Side-chain swaps in a minibinder for D-sedoheptulose 7-phosphate isomerase

The target is D-sedoheptulose 7-phosphate isomerase from Bacillota, and the binder is a 63-residue minibinder.

Target sequence: MNFLNDITIYLETLTRVINNLDKNEINRTMQAILKKYNEQATIYIFGNGGSAATASHFVCDFNKGACMDAKNKFRFICLNDNTPIITAIANDISYDDIFSYQLQGVLSKNDMVIAISGSGNSKNIIKAVKYAKEIGCEVVGITGYDGGLLKKYADYSLHVDINDMQKVEDVHMAFDHMMMQIFSKYLLEQEAK

Starting binder: GLTKEEAAYKILDDFFYNNDNGDYSDEEEREEMKEKFNELLEEHKEELGLDDFDTYDEVMDFL

Predicted structure:
Amino acid sequence: MNFLNDITIYLETLTRVINNLDKNEINRTMQAILKKYNEQATIYIFGNGGSAATASHFVCDFNKGACMDAKNKFRFICLNDNTPIITAIANDISYDDIFSYQLQGVLSKNDMVIAISGSGNSKNIIKAVKYAKEIGCEVVGITGYDGGLLKKYADYSLHVDINDMQKVEDVHMAFDHMMMQIFSKYLLEQEAK
Amino acid sequence: GLTKEEAAYKILDDFFYNNDNGDYSDEEEREEMKEKFNELLEEHKEELGLDDFDTYDEVMDFL
């Protein structure tokens, strides 16, 4: 069995997707995140399935990696990281409420929400995002496919324009690492001034 | 009344709120989702002022 042609097609497709990213929107999103860092606001991040792992990974990379040599830390919180609360909300209320319930009574207007959804249409994601918008909190949407309702509701959009969930998720992790490295360099330079 | 943009958001939001398929990664599931939406759109589009649209993709492209 020879997988070389399939491997090549995968990598070529991913490269084309990466080259087509909207760098201006990435920059605008990073400026918004930096503003929340400077304000020491909380940034809530969450997603389903593989995007739950991506959301949790963001916390590690931002709260430690990006600010390792800086005076202040990023304040990311992943709403997927406490398994008991996810299962309790799902069992006692609804799986649709697993993110929005955690934000209610906690999210401040000056905080930020980063929602990760490949389709952009998952009920629990949209419910949480609609709550954030209702209280006037800024929303970053990290999406794929056509971006769905999440892209339409978001104030900032990190959209991967391909109908391929694995390549969408690959690029979502690239956003995490790219922003971490760029912020790390920037914050180190600011500390040297 | 609703603006055309508000009506488009409303029919999309109502559709996804009332259906169980929020994450359509499978091509067949996406096509089935679009077909279901197109039926809902056809049923309500005159009432909502969306009668120049026939498909999910047209509504999404408008927004």
């Amino acid at each position: 069995m020879n997988f070389l042609n399939d491997i090549t097609i995968y990598l070529e497709t991913l490269t084309r997707v990466i080259n087509n990213l909207d760098k201006n929107e990435i920059n605008r999103t990073m400026q918004a995140i930096l503003k929340k860092y400077n304000e020491q606001a909380t940034i809530y991040i969450f997603g389903n399935g593989g995007s739950a792992a991506t959301a949790s990974h963001f916390v590690c990379d931002f709260n430690k990696g990006a600010c390792m040599d800086a005076k202040n830390k990023f304040r990311f919180i992943c709403l997927n990281d406490n398994t008991p609360i996810i299962t309790a909300i799902a069992n006692d209320i609804s799986y649709d409420d697993i993110f929005s319930y955690q934000l209610q009574g906690v999210l401040s207007k000056n905080d930020m929400v980063i929602a990760i959804s490949g389709s952009g249409n998952s009920k629990n994601i949209i419910k949480a995002v609609k709550y954030a918008k209702e209280i006037g909190c800024e929303v970053v949407g990290i999406t794929g496919y056509d971006g769905g309702l999440l892209k339409k509701y978001a104030d900032y959009s990190l959209h991967v324009d391909i109908n391929d969930m694995q390549k969408v998720e690959d690029v979502h992790m690239a956003f995490d690492h790219m922003m971490m490295q760029i912020f790390s360099k920037y914050l180190l330079e600011q500390e040297a001034k | 009344g609703l603006t055309k943009e508000e009506a488009a958001y409303k029919i999309l939001d109502d559709f996804f709120y009332n259906n169980d398929n929020g994450d359509y990664s499978d091509e067949e599931e996406r096509e089935e989702m679009k077909e279901k939406f197109n039926e809902l759109l056809e049923e309500h589009k005159e009432e909502l002022g969306l009668d120049d649209f026939d498909t999910y993709d047209e509504v999404m492209d408008f927004l």

The site on the target combines helix residues, including Lys123, Ile126, Lys130, Leu149, Lys152 and Tyr153, with loop residues such as Ser119, Asn121, Tyr145, Asp146 and Asn163.

Every structure and binding outcome here is a prediction from a computed model of the interface, not a measurement. Each mutant is made from the best design so far, the incumbent, and compared with it.

The starting binder cannot be placed reliably on the target, so its loop residue Asp26 has no assignable contacts. If I introduce D26S, does binding go down?

Prediction: No, it goes up, and this mutant becomes the incumbent. Ser26 makes no lasting contact with the target, so contacts do not explain the gain.

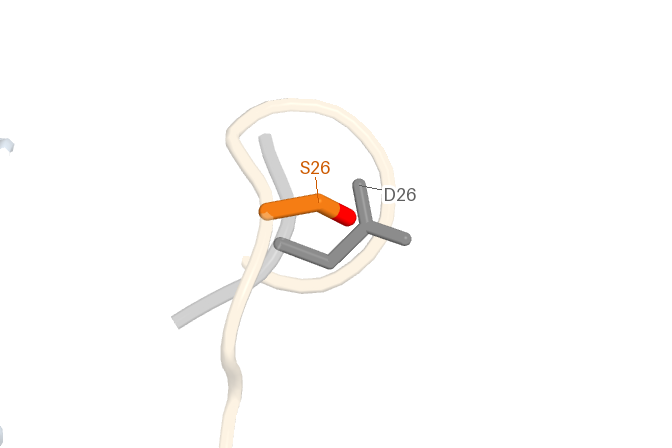
D26S, with the old side chain gray and the new one orange; target residues, blue in close-ups, are too distant to be drawn here. Only one of the repeated predictions is pictured each time, with dashes for its possible hydrogen bonds; some don't hold up in repeat predictions, and the text doesn't count them.

Tyr56, in the binder's third helix, hydrogen-bonds to the target's Asn121 and Asp146 and rests against the latter. What happens to binding when the binder carries Y56V?

Prediction: Binding probably deteriorates sharply. The mutant has no dependable placement, likely because valine has neither the reach nor the hydroxyl to bridge those loop residues.

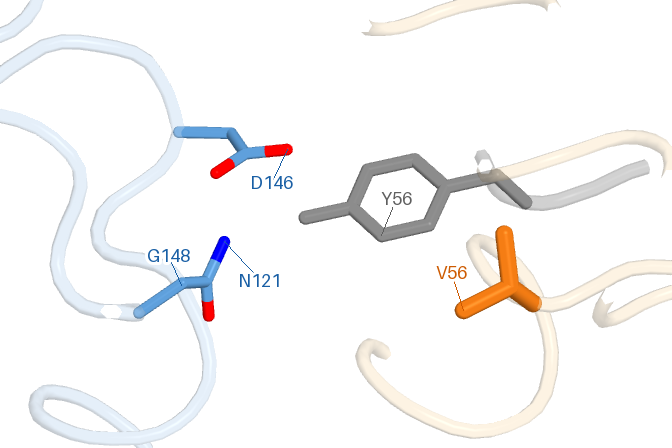
Y56V beside target residues Asn121, Asp146 and Gly148.

Phe16, in the binder's first helix, lies against the target's Asn121 and Leu149. Does F16T weaken the interaction?

Prediction: Yes, it weakens it. The binder's position becomes uncertain, and small, polar threonine presumably cannot cover the surface that the ring does.

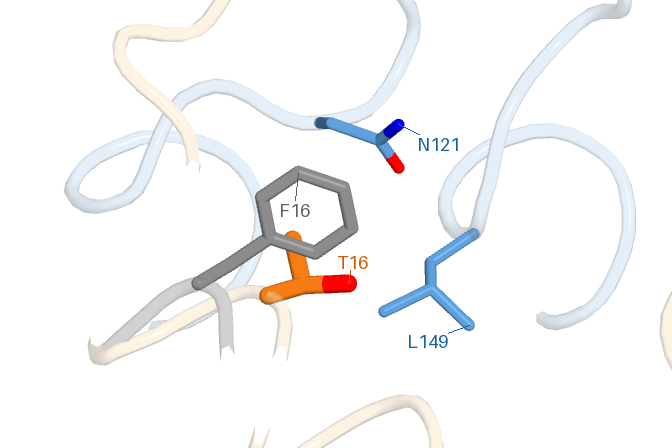
F16T with target residues Asn121 and Leu149.

Could you tell me whether F16S, which replaces the same ring against the target's Asn121 and Leu149, is likely to hurt the interaction?

Prediction: Yes, it likely hurts it. No clear binding arrangement emerges. Serine probably offers too little nonpolar surface to pair with Leu149.

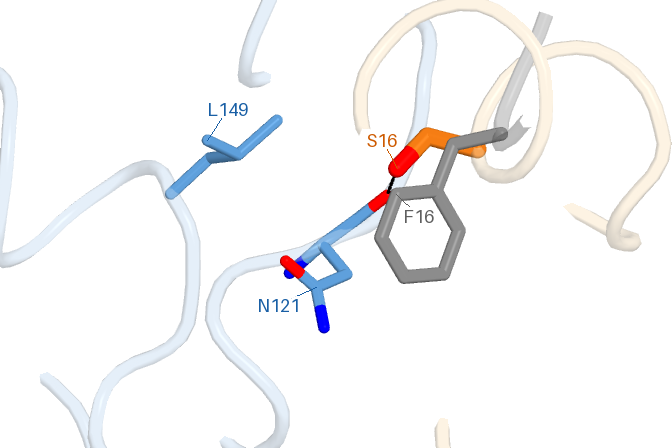
F16S with target residues Asn121 and Leu149.

The incumbent still links the target's Asn121 and Asp146 through Tyr56. So if I introduce Y56A, does binding go down?

Prediction: Yes, it drops steeply. The model gives no trustworthy complex. Alanine, like valine, removes the ring and hydroxyl together, so lost packing and lost hydrogen bonds may both contribute.

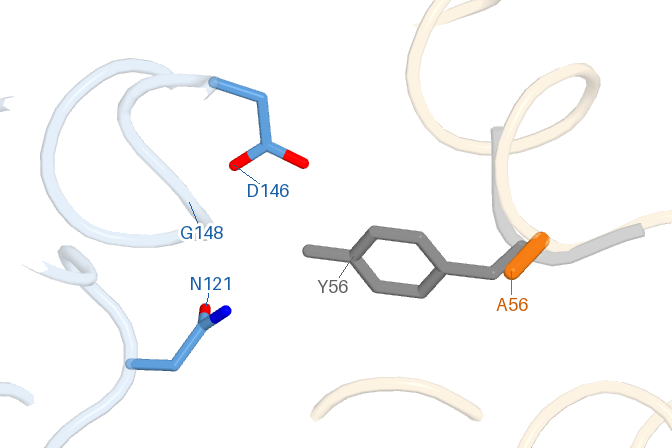
Y56A laid onto the earlier design's pose, with target residues Asn121, Asp146 and Gly148.

What happens to binding with F16Y, which adds a hydroxyl to the binder ring that meets the target's Asn121 and Leu149?

Prediction: Binding probably deteriorates. The placement is again doubtful. All three replacements carry a hydroxyl, which suggests that this spot prefers a nonpolar side chain and that a ring alone is not enough.

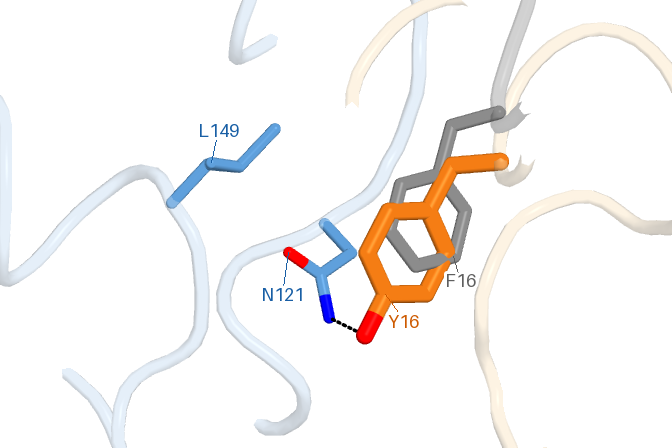
F16Y with target residues Asn121 and Leu149.

Glu27, in the binder's second helix, only grazes the target's Asn163. Does E27Q weaken the interaction?

Prediction: No, the interaction is essentially unaffected, and Glu27 stays. Gln27 finds no regular partner on the target, and the charge here appears to matter little.

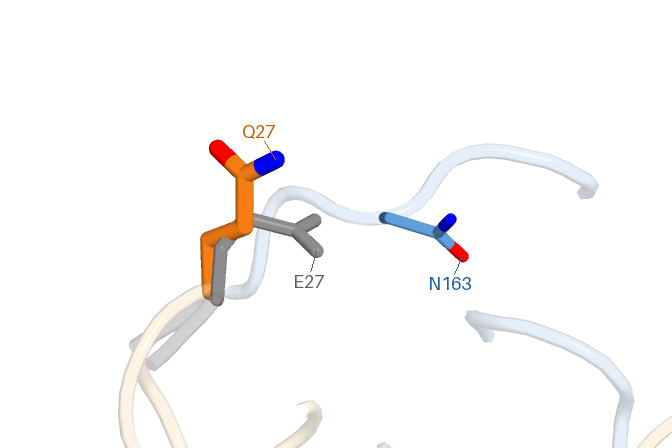
E27Q near target residue Asn163.

The binder's loop residue Asp23 hydrogen-bonds to the target's Ser122. Could you let me know whether D23L is likely to hurt?

Prediction: No, the interaction probably stays the same, and the swap is not kept. Leu23 settles against the target's Ser119, Tyr145 and Met165, and the binder shifts. Its Tyr9 leaves the target's Lys152 for Ile126 and Lys130, while its Asp13 trades the target's Lys130 and Tyr153 for a salt bridge to Lys123. The gains and losses seem to cancel.

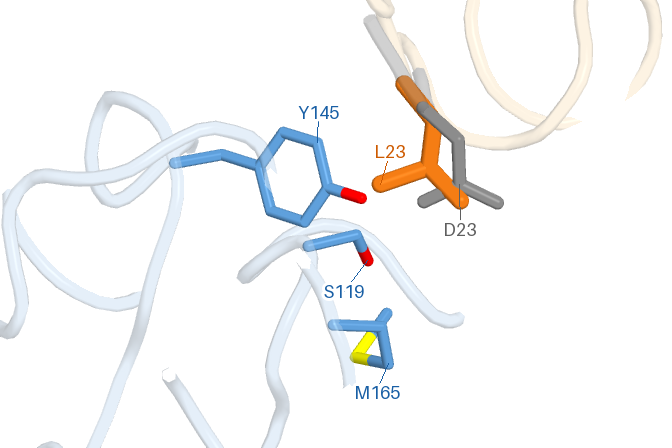
D23L with the old binder laid onto the new pose, beside target residues Ser119, Tyr145 and Met165.

In the incumbent's first helix, Asp13 forms a salt bridge with the target's Lys130 and a hydrogen bond with Tyr153. If I introduce D13R, does binding go down?

Prediction: Yes, it drops a long way. The mutant lacks a convincing fit, plausibly because arginine brings a bulky positive group next to the positive Lys130.

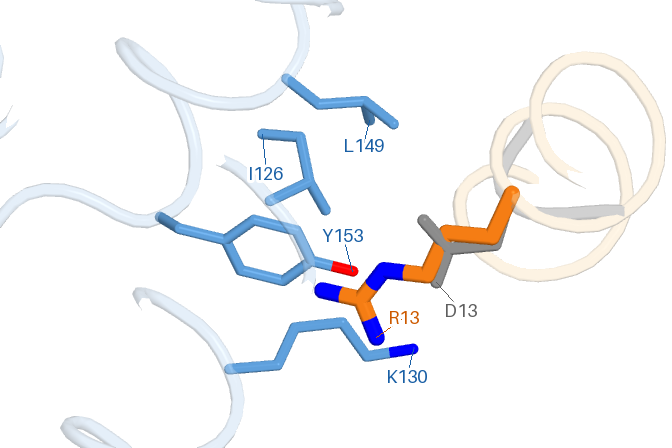
D13R laid onto the earlier design's pose, with target residues Ile126, Lys130, Leu149 and Tyr153.

Tyr17, in the binder's first helix, leans on the target's Lys123 and makes a backbone hydrogen bond to it. What happens to binding with Y17N?

Prediction: Binding probably stays level, and the incumbent stands. Asn17 keeps both contacts. A backbone bond needs no particular side chain, and the tyrosine ring apparently adds little.

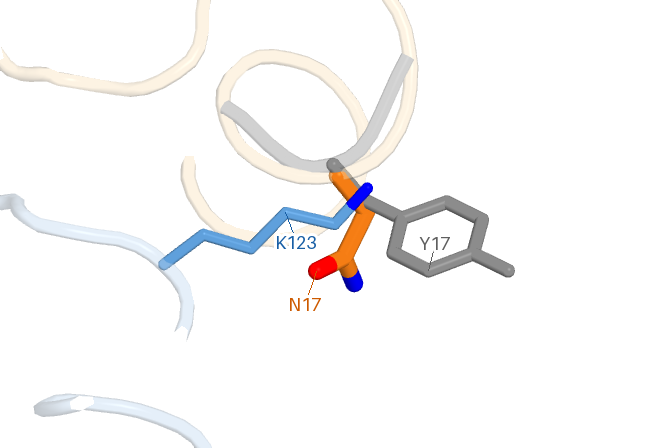
Y17N beside target residue Lys123.

Leu12, also in the binder's first helix, sits against the target's Leu149. Does L12D weaken the interaction?

Prediction: Yes, it weakens it greatly. The binder can no longer be positioned with confidence. Aspartate probably breaks the leucine pairing and puts a charge where it is costly to shed water.

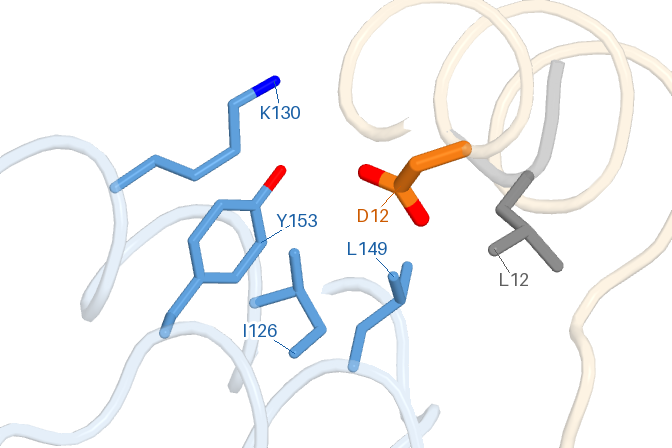
L12D laid onto the earlier design's pose, with target residues Ile126, Lys130, Leu149 and Tyr153.

The binder's loop residue Asn21 has no consistent contact with the target. Could you tell me whether N21E is likely to hurt?

Prediction: Yes, it likely hurts the interaction. The modelled complex becomes unreliable, and no lost contact of Asn21 accounts for it. A change in the loop's shape or charge is one possibility.

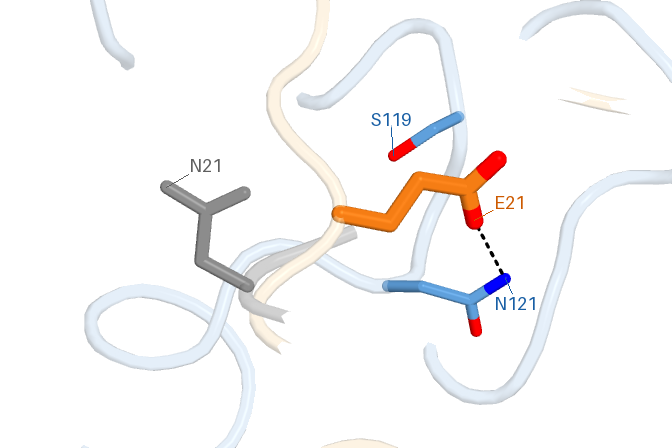
N21E near target residues Ser119 and Asn121.

The binder's Asp13 still pairs with the target's Lys130 and Tyr153. So if I introduce D13V, does binding go down?

Prediction: Yes, it drops. No well-defined placement results. Valine can form neither the salt bridge nor the hydrogen bond, and its smaller penalty than arginine's suggests that removing the charge costs less than reversing it.

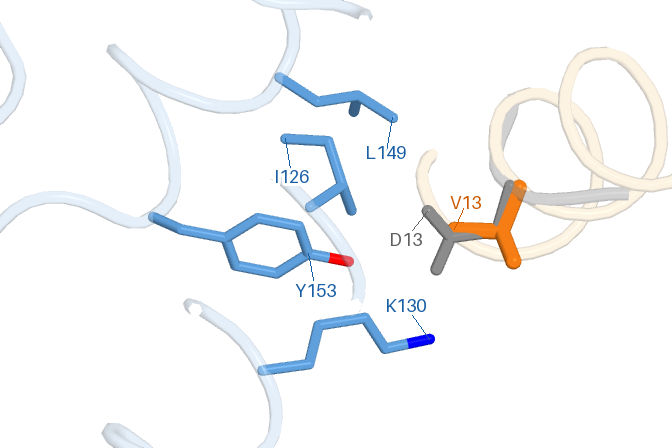
D13V laid onto the earlier design's pose, with target residues Ile126, Lys130, Leu149 and Tyr153.

The binder's Tyr17 meets the target's Lys123 through packing and a backbone hydrogen bond. What happens to binding when the binder carries Y17L?

Prediction: Binding probably improves greatly, and Y17L joins D26S in the incumbent. Leu17 nestles against the target's Ile126 instead of Lys123. A branched hydrocarbon likely suits that nonpolar neighbor, which neither tyrosine nor asparagine engages from this position.

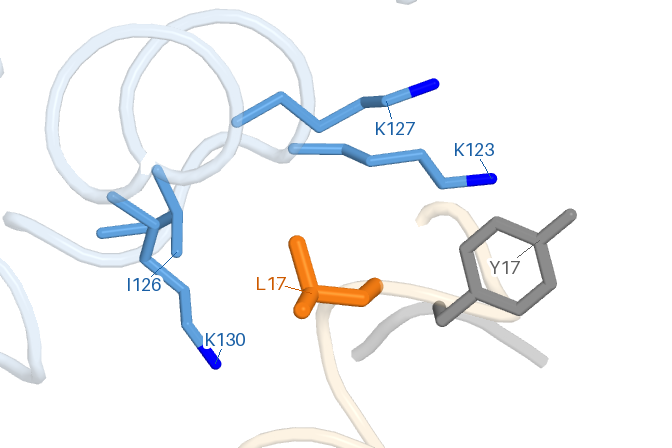
Y17L among target residues Lys123, Ile126, Lys127 and Lys130.

In this incumbent, Asp13 presses on the target's Lys130 while keeping its salt bridge there and its hydrogen bond to Tyr153. Does D13E weaken the interaction?

Prediction: No, it is essentially unaffected, and Asp13 stays. Glu13 preserves those contacts and adds packing against Tyr153. Taken with the arginine and valine mutants, this suggests that the negative charge matters more than side-chain length.

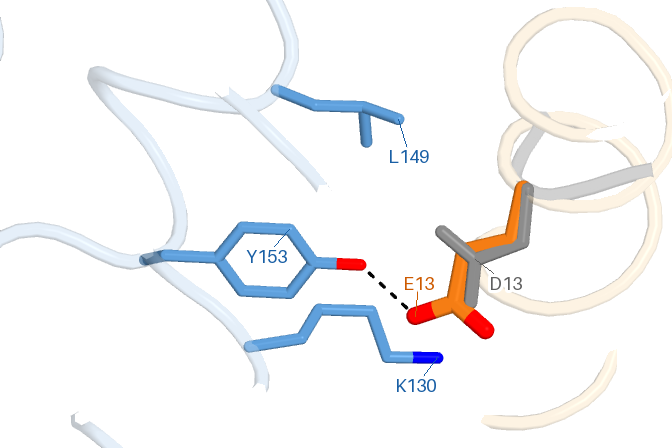
D13E with target residues Lys130, Leu149 and Tyr153.

Arg30, in the binder's second helix, lies along the target's Tyr145 and forms a salt bridge with Asp146. Could you let me know whether R30E is likely to hurt?

Prediction: No, the interaction probably stays the same, and the incumbent is unchanged. Glu30 still touches Tyr145 and hydrogen-bonds to the target's Asn163. Either the salt bridge contributes little or the new bond may make up for it.

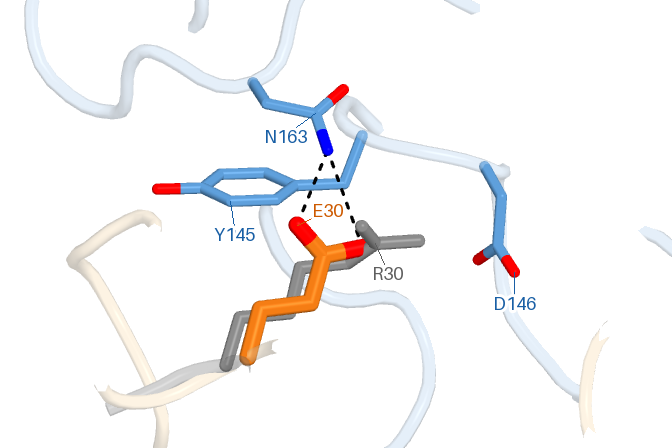
R30E with target residues Tyr145, Asp146 and Asn163.

If I instead introduce R30F, replacing that binder arginine beside the target's Tyr145 and Asp146, does binding go down?

Prediction: No, it goes up, and this mutant becomes the incumbent. Phe30 fits against the target's Tyr145, Asp146 and Asn163. Nearby, the binder's Tyr24 gains a hydrogen bond to the backbone of target Ser119, its Ser26 backbone bonds to target Tyr145, and its Glu27 closes in on target Asn163. Since arginine and glutamate fare alike, broad packing probably counts for more here than charge.

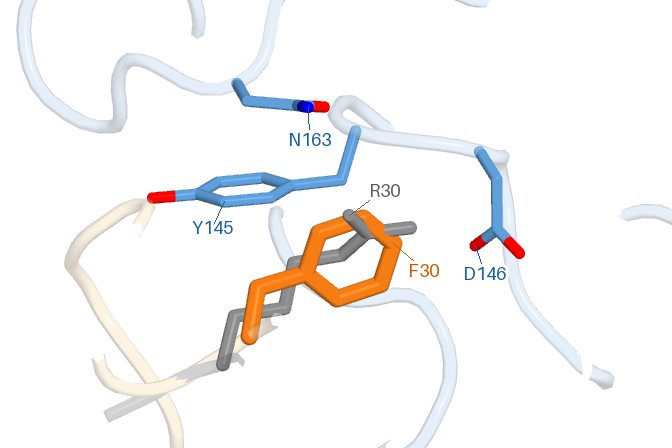
R30F with target residues Tyr145, Asp146 and Asn163.

The best design overall is D26S/Y17L/R30F, predicted to bind far better than the start and to form a confidently modelled interface.

Final binder: GLTKEEAAYKILDDFFLNNDNGDYSSEEEFEEMKEKFNELLEEHKEELGLDDFDTYDEVMDFL

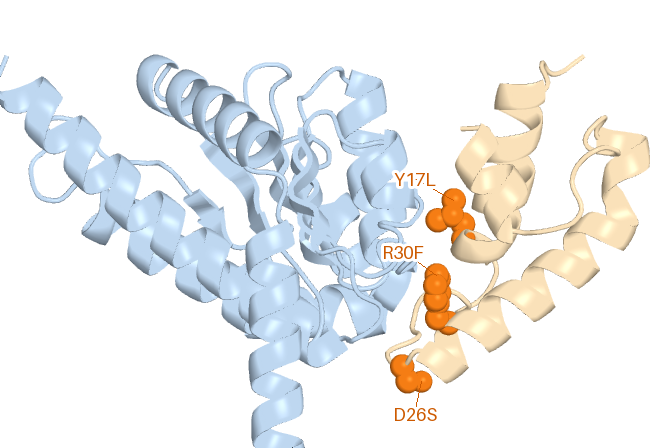
The whole final complex, with the target pale blue, the binder pale orange and side chains that differ from the start as orange spheres.

What does this target want from a binder?

Along the binder's first helix, the predictions favor nonpolar side chains: Leu12 and Phe16 against the target's Leu149, and Leu17 against its Ile126. Beside them, they favor an acid at binder position 13, either aspartate or glutamate, to meet the target's Lys130 and Tyr153.

Facing the target's loops, they favor aromatic rings, with binder Tyr56 bonding to Asn121 and Asp146, and binder Phe30 covering Tyr145, Asp146 and Asn163. Serine is preferred to aspartate at binder position 26. The binder's Tyr9, Met60 and Leu63 also gather around the target's Lys152, though no mutant tests them.

The predictions argue against small residues at binder position 56, hydroxyl-bearing ones at 16, aspartate at 12, arginine or valine at 13, and glutamate at 21. Positions 23 and 27 look more forgiving, on the evidence of one swap each.